Side-chain swaps in a minibinder against a DUF4149 domain

The target was a DUF4149 domain-containing protein from Filobasidium floriforme, shown here as a sequence that may be one domain of it: MPRSNLAFYLHGILALPPFFNFFALSFNPDRLPRSQTGHILRNYAFLLLSTSVVTFVHLANQTLGIEQRVKDGRMALALSIYHVAPIWRAIARITGGEAVWTKEMGGPGVHLGTHLVVMAVLLKKGLMMD

The starting design was a 76-residue minibinder: NNDPDNPDSPAGRLLRRLIDATLEFLALFPARPGDVDDLKIVLRIVEAMIPHAPPAVRPGVEGIRDFLRAQLRRLA

Predicted starting complex, target first:
């Protein structure tokens, strides 16, 4: 029986601060280098909100029983896909010569580690090993 | 000037309304007793984020912290 919802709480809660941040950034073009970047940031912000809402709806609809284990696994696999692009970007930043760790914002190493951990927990649940 | 860091600007007011709506939305999803240990982990992460949050965003991260604390108090 799956007992832990850590993957879902990590994904769902930790998407909200960047949602707020990218939404705020979308209204300040003086901080953005291109005219369309604000719209792209806003689209991304609401995609983050959408993935968070989906996760909380899943948590709210959870039941007890074996059938729920399959539903949890399918949802966790679907959510894991989100983390592929941030992992790719973090790797590209490192191979492009950026410092792996920085004091400001943690650098691409923190992003790589965070997304790898969340994706691994989601994939473990999706393979029904929990 | 439509600066989201200015709470009296149109962007600042809209951002605050969005934050408040998001926190109200979270309240629709009360945690279950089985989730307490998971919430404690996430709460520690959210608390660590607050000092590093941009000023316009910080009330939102603090609101998430307060939501998690309220859930843990309710389930205690």
């Amino acid at each position: 029986m799956p007992r832990s919802n850590l993957a879902f709480y990590l994904h769902g809660i930790l998407a909200l601060p960047p949602f707020f941040n990218f939404f705020a950034l979308s209204f300040n073009p003086d901080r953005l280098p291109r005219s369309q970047t604000g719209h792209i940031l806003r689209n991304y912000a609401f995609l983050l909100l959408s993935t968070s809402v989906v996760t909380f709806v899943h948590l709210a609809n959870q039941t007890l029983g074996i059938e729920q284990r399959v539903k949890d696994g399918r949802m966790a696999l679907a959510l894991s896909i989100y983390h592929v692009a941030p992992i790719w970007r973090a790797i590209a930043r490192i191979t492009g010569g950026e410092a792996v760790w920085t004091k400001e914002m943690g650098g691409p190493g923190v992003h790589l580690g965070t997304h790898l951990v969340v994706m691994a927990v989601l994939l473990k649940k999706g393979l029904m090993m929990d | 000037n439509n600066d989201p860091d200015n709470p009296d600007s149109p962007a600042g007011r809209l951002l605050r309304r969005l934050i408040d709506a998001t926190l109200e939305f979270l309240a629709l999803f009360p945690a279950r007793p089985g989730d307490v240990d998971d919430l404690k982990i996430v709460l520690r992460i959210v608390e660590a984020m607050i000092p590093h949050a941009p000023p316009a965003v910080r009330p939102g991260v603090e609101g998430i912290r307060d939501f998690l604390r309220a859930q843990l108090r309710r389930l205690a």

The site was largely helical and hydrophobic. The binder's first helix and the following loop lay against target residues including Leu16, Phe20, Phe23, Phe27 and Phe56. Its second helix ran from the target's Ser4, Asn5 and Tyr9 towards Pro17, and its third covered Ile13, Leu16 and Pro17. All structures and binding effects described here came from computation, not experiment. Each variant was compared with the parent sequence, meaning the best design up to that point.

The first variant changed binder arginine 32 to glutamate and methionine 49 to valine. Arg32, in a loop, had hydrogen-bonded to the target's Gln62 and Leu59 backbone, while Met49, in the second helix, had rested on Pro17. Together the swaps were predicted to be harmless, but with no gain the parent sequence stayed. Glu32 only grazed the target's Tyr9, and Val49 held no lasting contact, suggesting that the original contacts were dispensable in this combination.

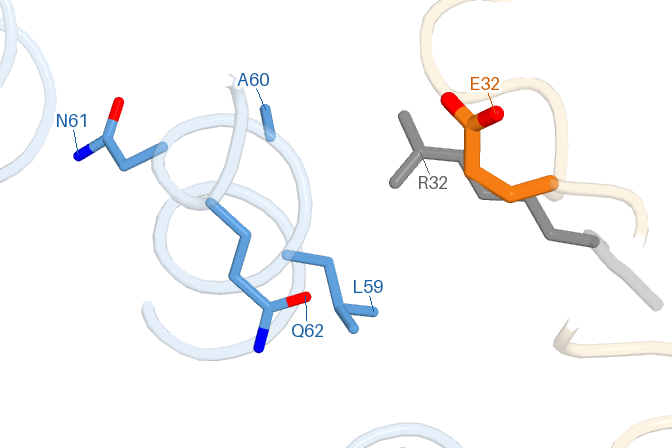
Arginine 32 to glutamate near target Leu59, Ala60 and Gln62, with the old side chain gray, the new one orange and target residues blue. Each close-up shows one of several predicted models, with close polar atoms joined by dashes; only those that persist from model to model count as bonds in the text.

The next swap was proline 4 to leucine, in the binder's opening loop, where the proline touched the target's Ala24. This variant ranked higher and became the parent sequence. Leu4 touched the same alanine, and binder Ala11 lost contact with the target's Phe27, so the contacts did not explain the gain. Removing the proline ring may have let the loop settle more comfortably.

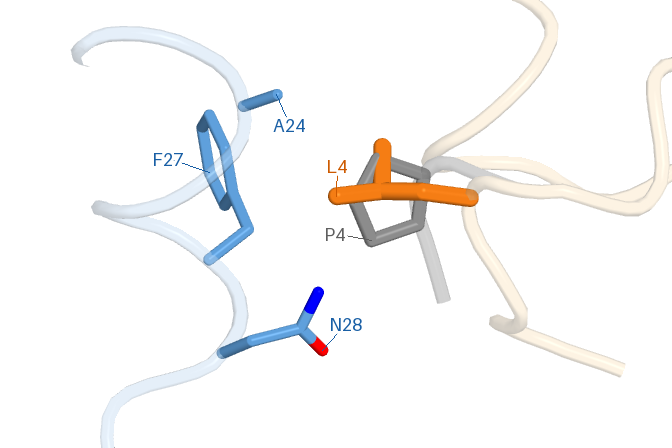
Proline 4 to leucine beside target Ala24, Phe27 and Asn28.

In the binder's first helix, leucine 14, which lay against the target's Phe23 and Phe27, was changed to phenylalanine. The variant ranked level with the parent sequence and was not kept. Phe14 contacted Phe23 alone, so the ring apparently fitted without offering more than leucine.

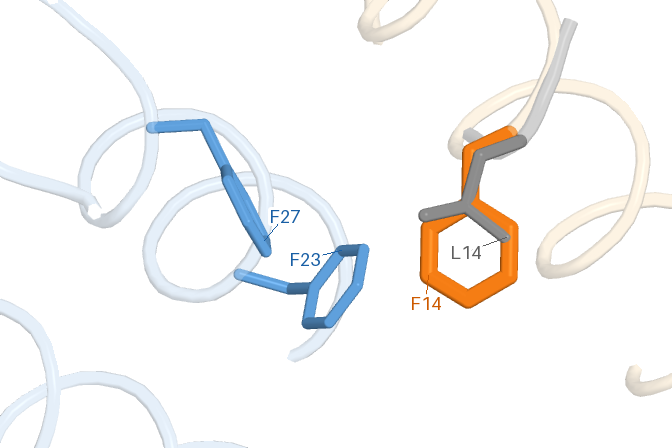
Leucine 14 to phenylalanine with target Phe23 and Phe27.

Another variant combined leucine 26 to methionine with isoleucine 45 to tyrosine. Leu26, in the binder's first helix, had touched the target's Ile13 and Phe56, and Ile45, in the second, the target's Leu14. It was expected to be a much weaker binder. Met26 met Leu16 and Phe56, and Tyr45 reached Leu10 as well as Leu14, but binder Phe29 and Ile64 lost contact with Val57 and Ile13, respectively. The new shapes may have disturbed neighbouring packing, though neither swap could be blamed alone.

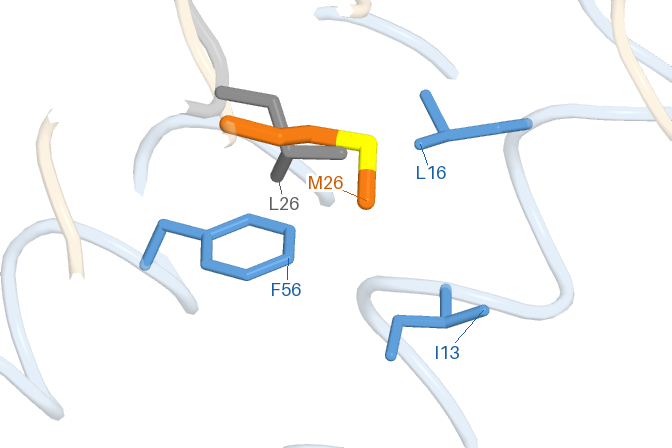
Leucine 26 to methionine among target Ile13, Leu16 and Phe56.

Phenylalanine 29 to leucine was then paired with isoleucine 64 to methionine. The binder's Phe29, in a loop, had covered the target's Phe56, Val57 and Ala60, while Ile64, in the third helix, sat on Ile13, Leu16 and Pro17. The pair was predicted to be very harmful. Met64 kept those partners, but Leu29 retained only Phe56, and binder Arg32 lost its bond to the Leu59 backbone. Reduced hydrophobic coverage was a plausible cause, although the flexible methionine could also have contributed.

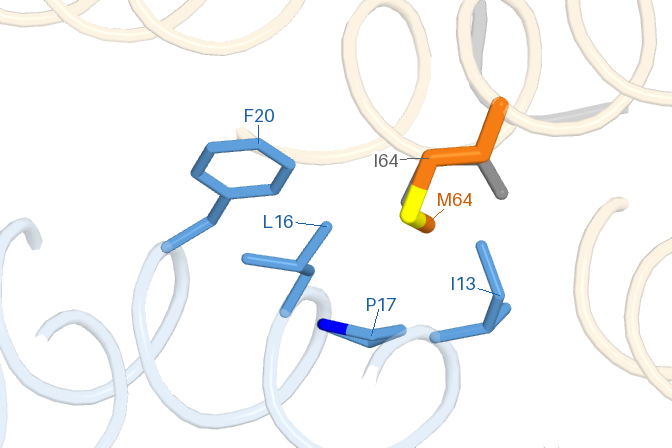
Isoleucine 64 to methionine with target Ile13, Leu16, Pro17 and Phe20.

Leucine 26 to tyrosine came together with aspartate 38 to methionine. Binder Leu26 had lain on the target's Ile13 and Phe56, while Asp38, in the second helix, had hydrogen-bonded to Ser4 and the backbone of Asn5 and Leu6. The variant ranked far lower. No binding arrangement could be modelled with confidence, leaving its contacts unknown. Tyrosine might have crowded the hydrophobic patch, and methionine could not replace the aspartate's hydrogen bonds, so either might have been responsible.

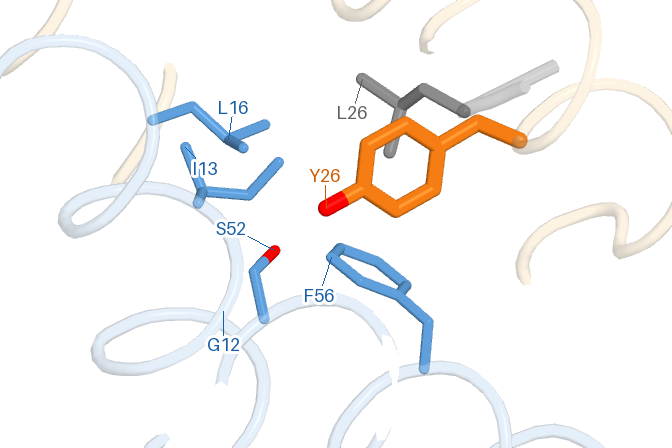
Leucine 26 to tyrosine near target Ile13, Leu16 and Phe56, with the variant laid onto the earlier design's pose.

Glycine 60 to phenylalanine altered a position in the binder's third helix that only brushed the target's Phe20. A weaker binder was expected from this swap. Phe60 contacted Leu16, Pro17 and Phe20, and binder Leu15 and Leu18 also gained Phe20, but Thr22 lost it and Leu26 lost Ile13. The ring seemed to rearrange existing packing at a cost greater than its new contacts repaid.

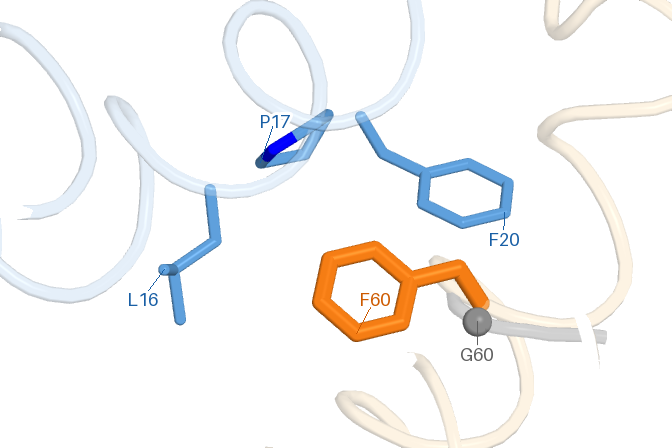
Glycine 60 to phenylalanine with target Leu16, Pro17 and Phe20.

The binder's leucine 14, against the target's Phe23 and Phe27, was next changed to alanine. This was predicted to be harmful. Ala14 hardly reached either ring, although binder Ala11 regained Phe27. Since phenylalanine had been tolerated, the position probably needed hydrophobic bulk more than one exact shape.

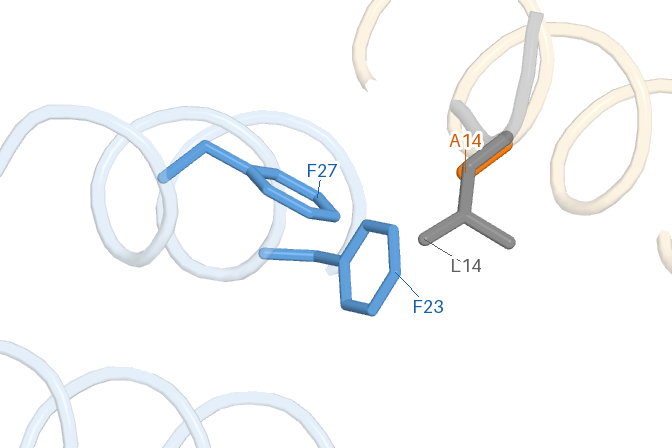
Leucine 14 to alanine facing target Phe23 and Phe27.

Leucine 4 to glutamine revisited the binder's loop contact with the target's Ala24. The rank was essentially unchanged, and leucine was retained. Gln4 still touched Ala24, which suggested that leucine's advantage over proline did not depend on hydrophobicity.

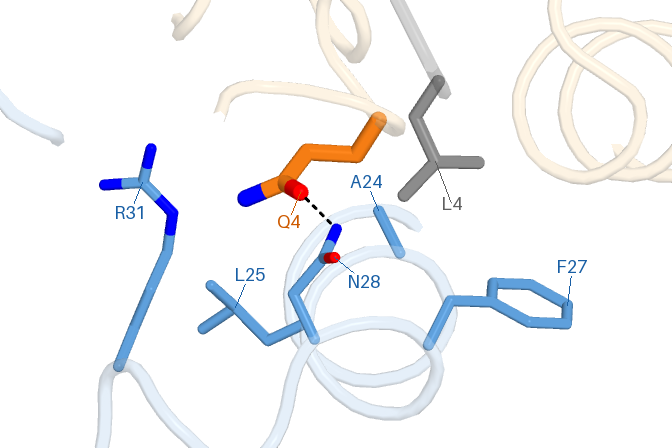
Leucine 4 to glutamine near target Ala24, Phe27, Asn28 and Arg31.

In the binder's third helix, leucine 68, which only skimmed the target's Ile13, was changed to methionine. The swap was predicted to be harmless but brought no advantage and was dropped. Met68 made equally faint contact, as might be expected of a similar side chain at the interface's margin.

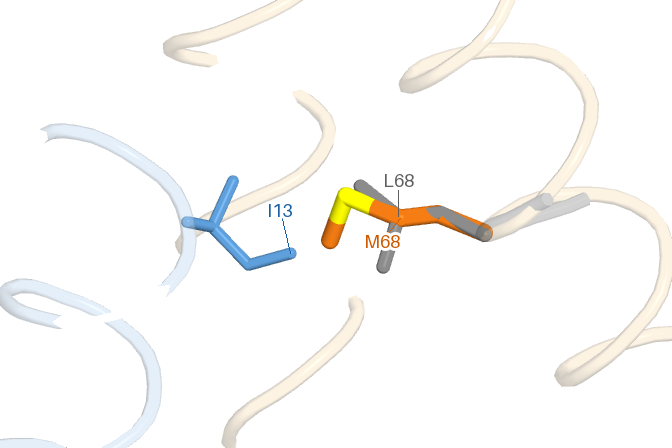
Leucine 68 to methionine near target Ile13.

Aspartate 35 to asparagine removed a charge from the binder's second helix, where Asp35 had hydrogen-bonded to the target's Asn5 and Tyr9 and leaned on the tyrosine. The variant was expected to be a stronger binder and became the parent sequence. Asn35 lay against both residues, though in this model it hydrogen-bonded only to Asn5. A neutral amide may have been cheaper to shield from water than a carboxylate.

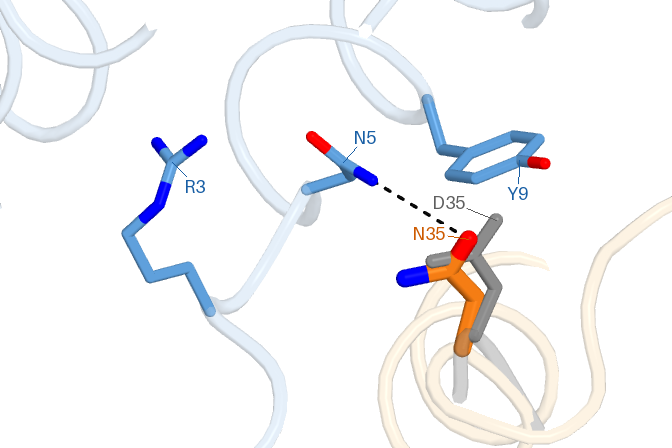
Aspartate 35 to asparagine with target Arg3, Asn5 and Tyr9.

The following variant joined leucine 15 to tryptophan with isoleucine 64 to valine. Leu15, in the binder's first helix, had touched the target's Ala24, and Ile64 had covered Ile13, Leu16 and Pro17. It fell far lower in rank. Trp15 added Phe20, but Val64 kept only Leu16. Binder Phe67 and Leu68 gained Ile13, while Leu14 and Thr22 lost Phe23 and Leu16, respectively. Added bulk in one helix and reduced bulk in another may have shifted the binder, but their effects were not separated.

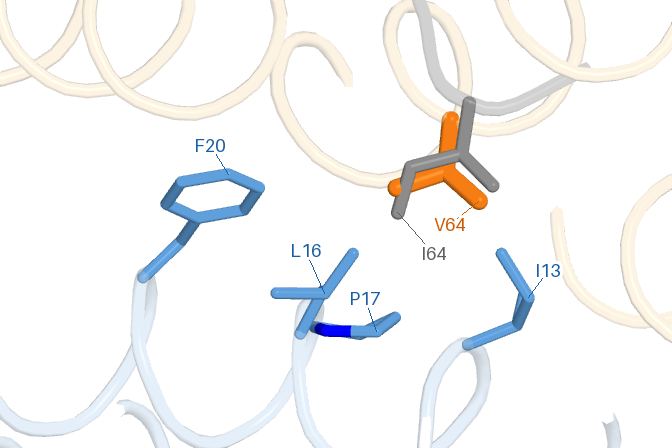
Isoleucine 64 to valine with target Ile13, Leu16, Pro17 and Phe20, with the old binder laid onto the new pose.

Histidine 52 to tyrosine changed a residue in the binder's second helix that met a target loop, hydrogen-bonding to the Lys103 backbone and resting on Met105. The variant ranked about equal with the parent sequence, which stayed in place. Tyr52 lay against both residues and kept a main-chain hydrogen bond to Met105. Extra packing apparently offset the lost bond to Lys103.

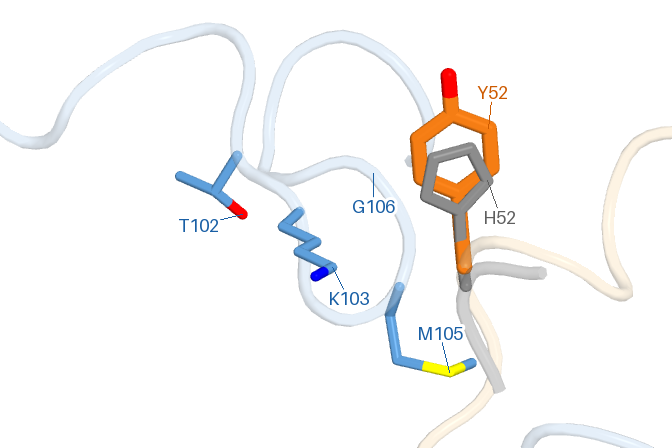
Histidine 52 to tyrosine beside target Lys103 and Met105.

Arginine 32 to lysine was tried where the binder's arginine now hydrogen-bonded to the target's Gln62 and the backbone of Leu59 and Ala60. This swap was predicted to be harmful. Lys32 lost those bonds and scarcely touched Thr63, so positive charge alone seemed insufficient. Yet glutamate had also lost the arginine's bonds without penalty, alongside Val49 in an earlier parent sequence, so these contacts did not fully explain the result.

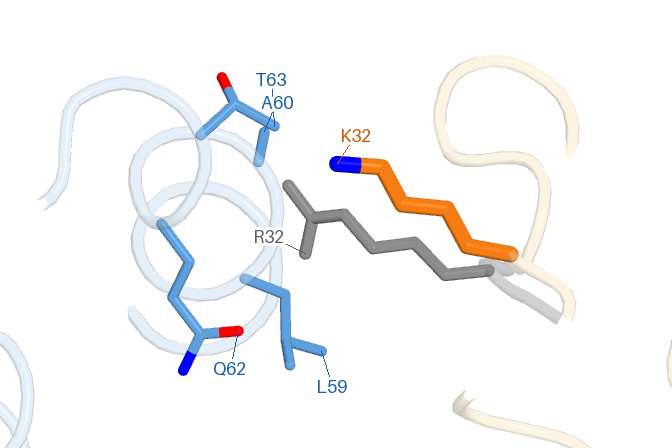
Arginine 32 to lysine with target Leu59, Ala60, Gln62 and Thr63.

The binder's leucine 4, still against the target's Ala24, was then changed to isoleucine. The variant was expected to be a far weaker binder. Ile4 touched both Ala24 and Phe27, so its own contacts did not account for the drop. Isoleucine branches next to the backbone and, like proline, may have restricted the loop in a way that leucine and glutamine did not.

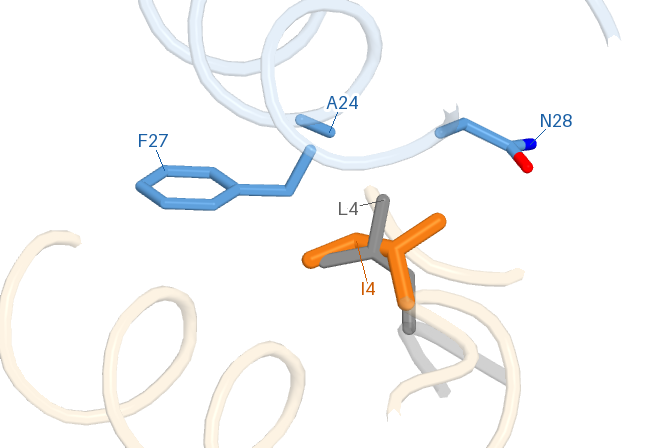
Leucine 4 to isoleucine near target Ala24, Phe27 and Asn28, with the old binder laid onto the new pose.

Alanine 11 to leucine was combined with histidine 52 to tyrosine. Ala11, in the binder's first helix, had no persistent target contact, while His52 met the target's Lys103 and Met105. The pair was predicted to be helpful and was carried forward. Leu11 reached the target's Phe27, and Tyr52 behaved as before. Because Tyr52 alone had made no difference to the same parent sequence, the gain probably came from leucine covering the aromatic ring.

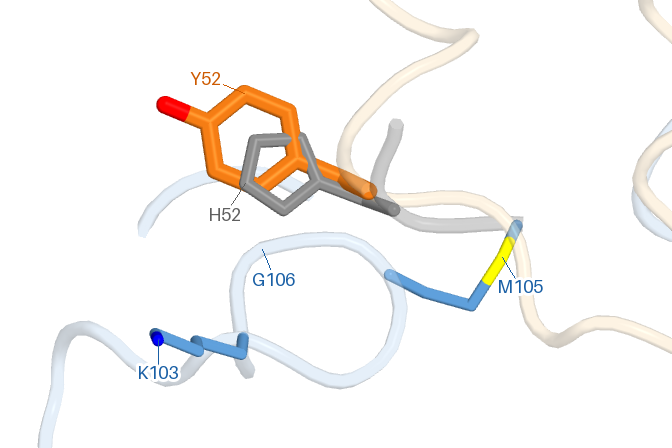
Histidine 52 to tyrosine with target Lys103, Met105 and Gly106.

That variant was the best overall, ranking far higher than the starting design, with a confidently predicted interface. It carried Leu4, Leu11, Asn35 and Tyr52: NNDLDNPDSPLGRLLRRLIDATLEFLALFPARPGNVDDLKIVLRIVEAMIPYAPPAVRPGVEGIRDFLRAQLRRLA

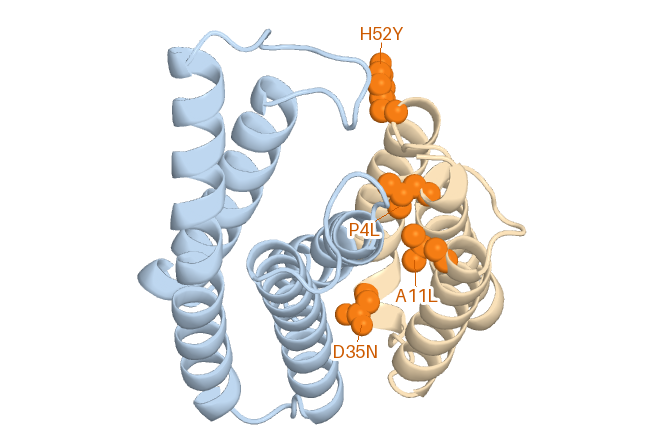
The final complex, with the target pale blue, the binder pale orange and the side chains that differ from the start as orange spheres.

For this target, the predictions favored well-fitted hydrophobic side chains: leucine at binder position 11 against the target's Phe27, and leucine or phenylalanine at 14 against Phe23. Binder Leu26, Phe29 and Ile64 covered the surface spanning the target's Ile13, Leu16, Pro17 and Phe56. They appeared worth preserving, as did Asp38 with its hydrogen bonds near the target's N terminus, although all were changed only in pairs. At the edges, the predictions favored neutral asparagine at 35 beside the target's Asn5 and Tyr9, arginine over lysine at 32, and leucine or glutamine at 4. Histidine and tyrosine served equally at 52. The choices to avoid were proline and especially isoleucine at 4, alanine at 14, and a bulky ring in place of Gly60, where new contacts came at the expense of existing ones.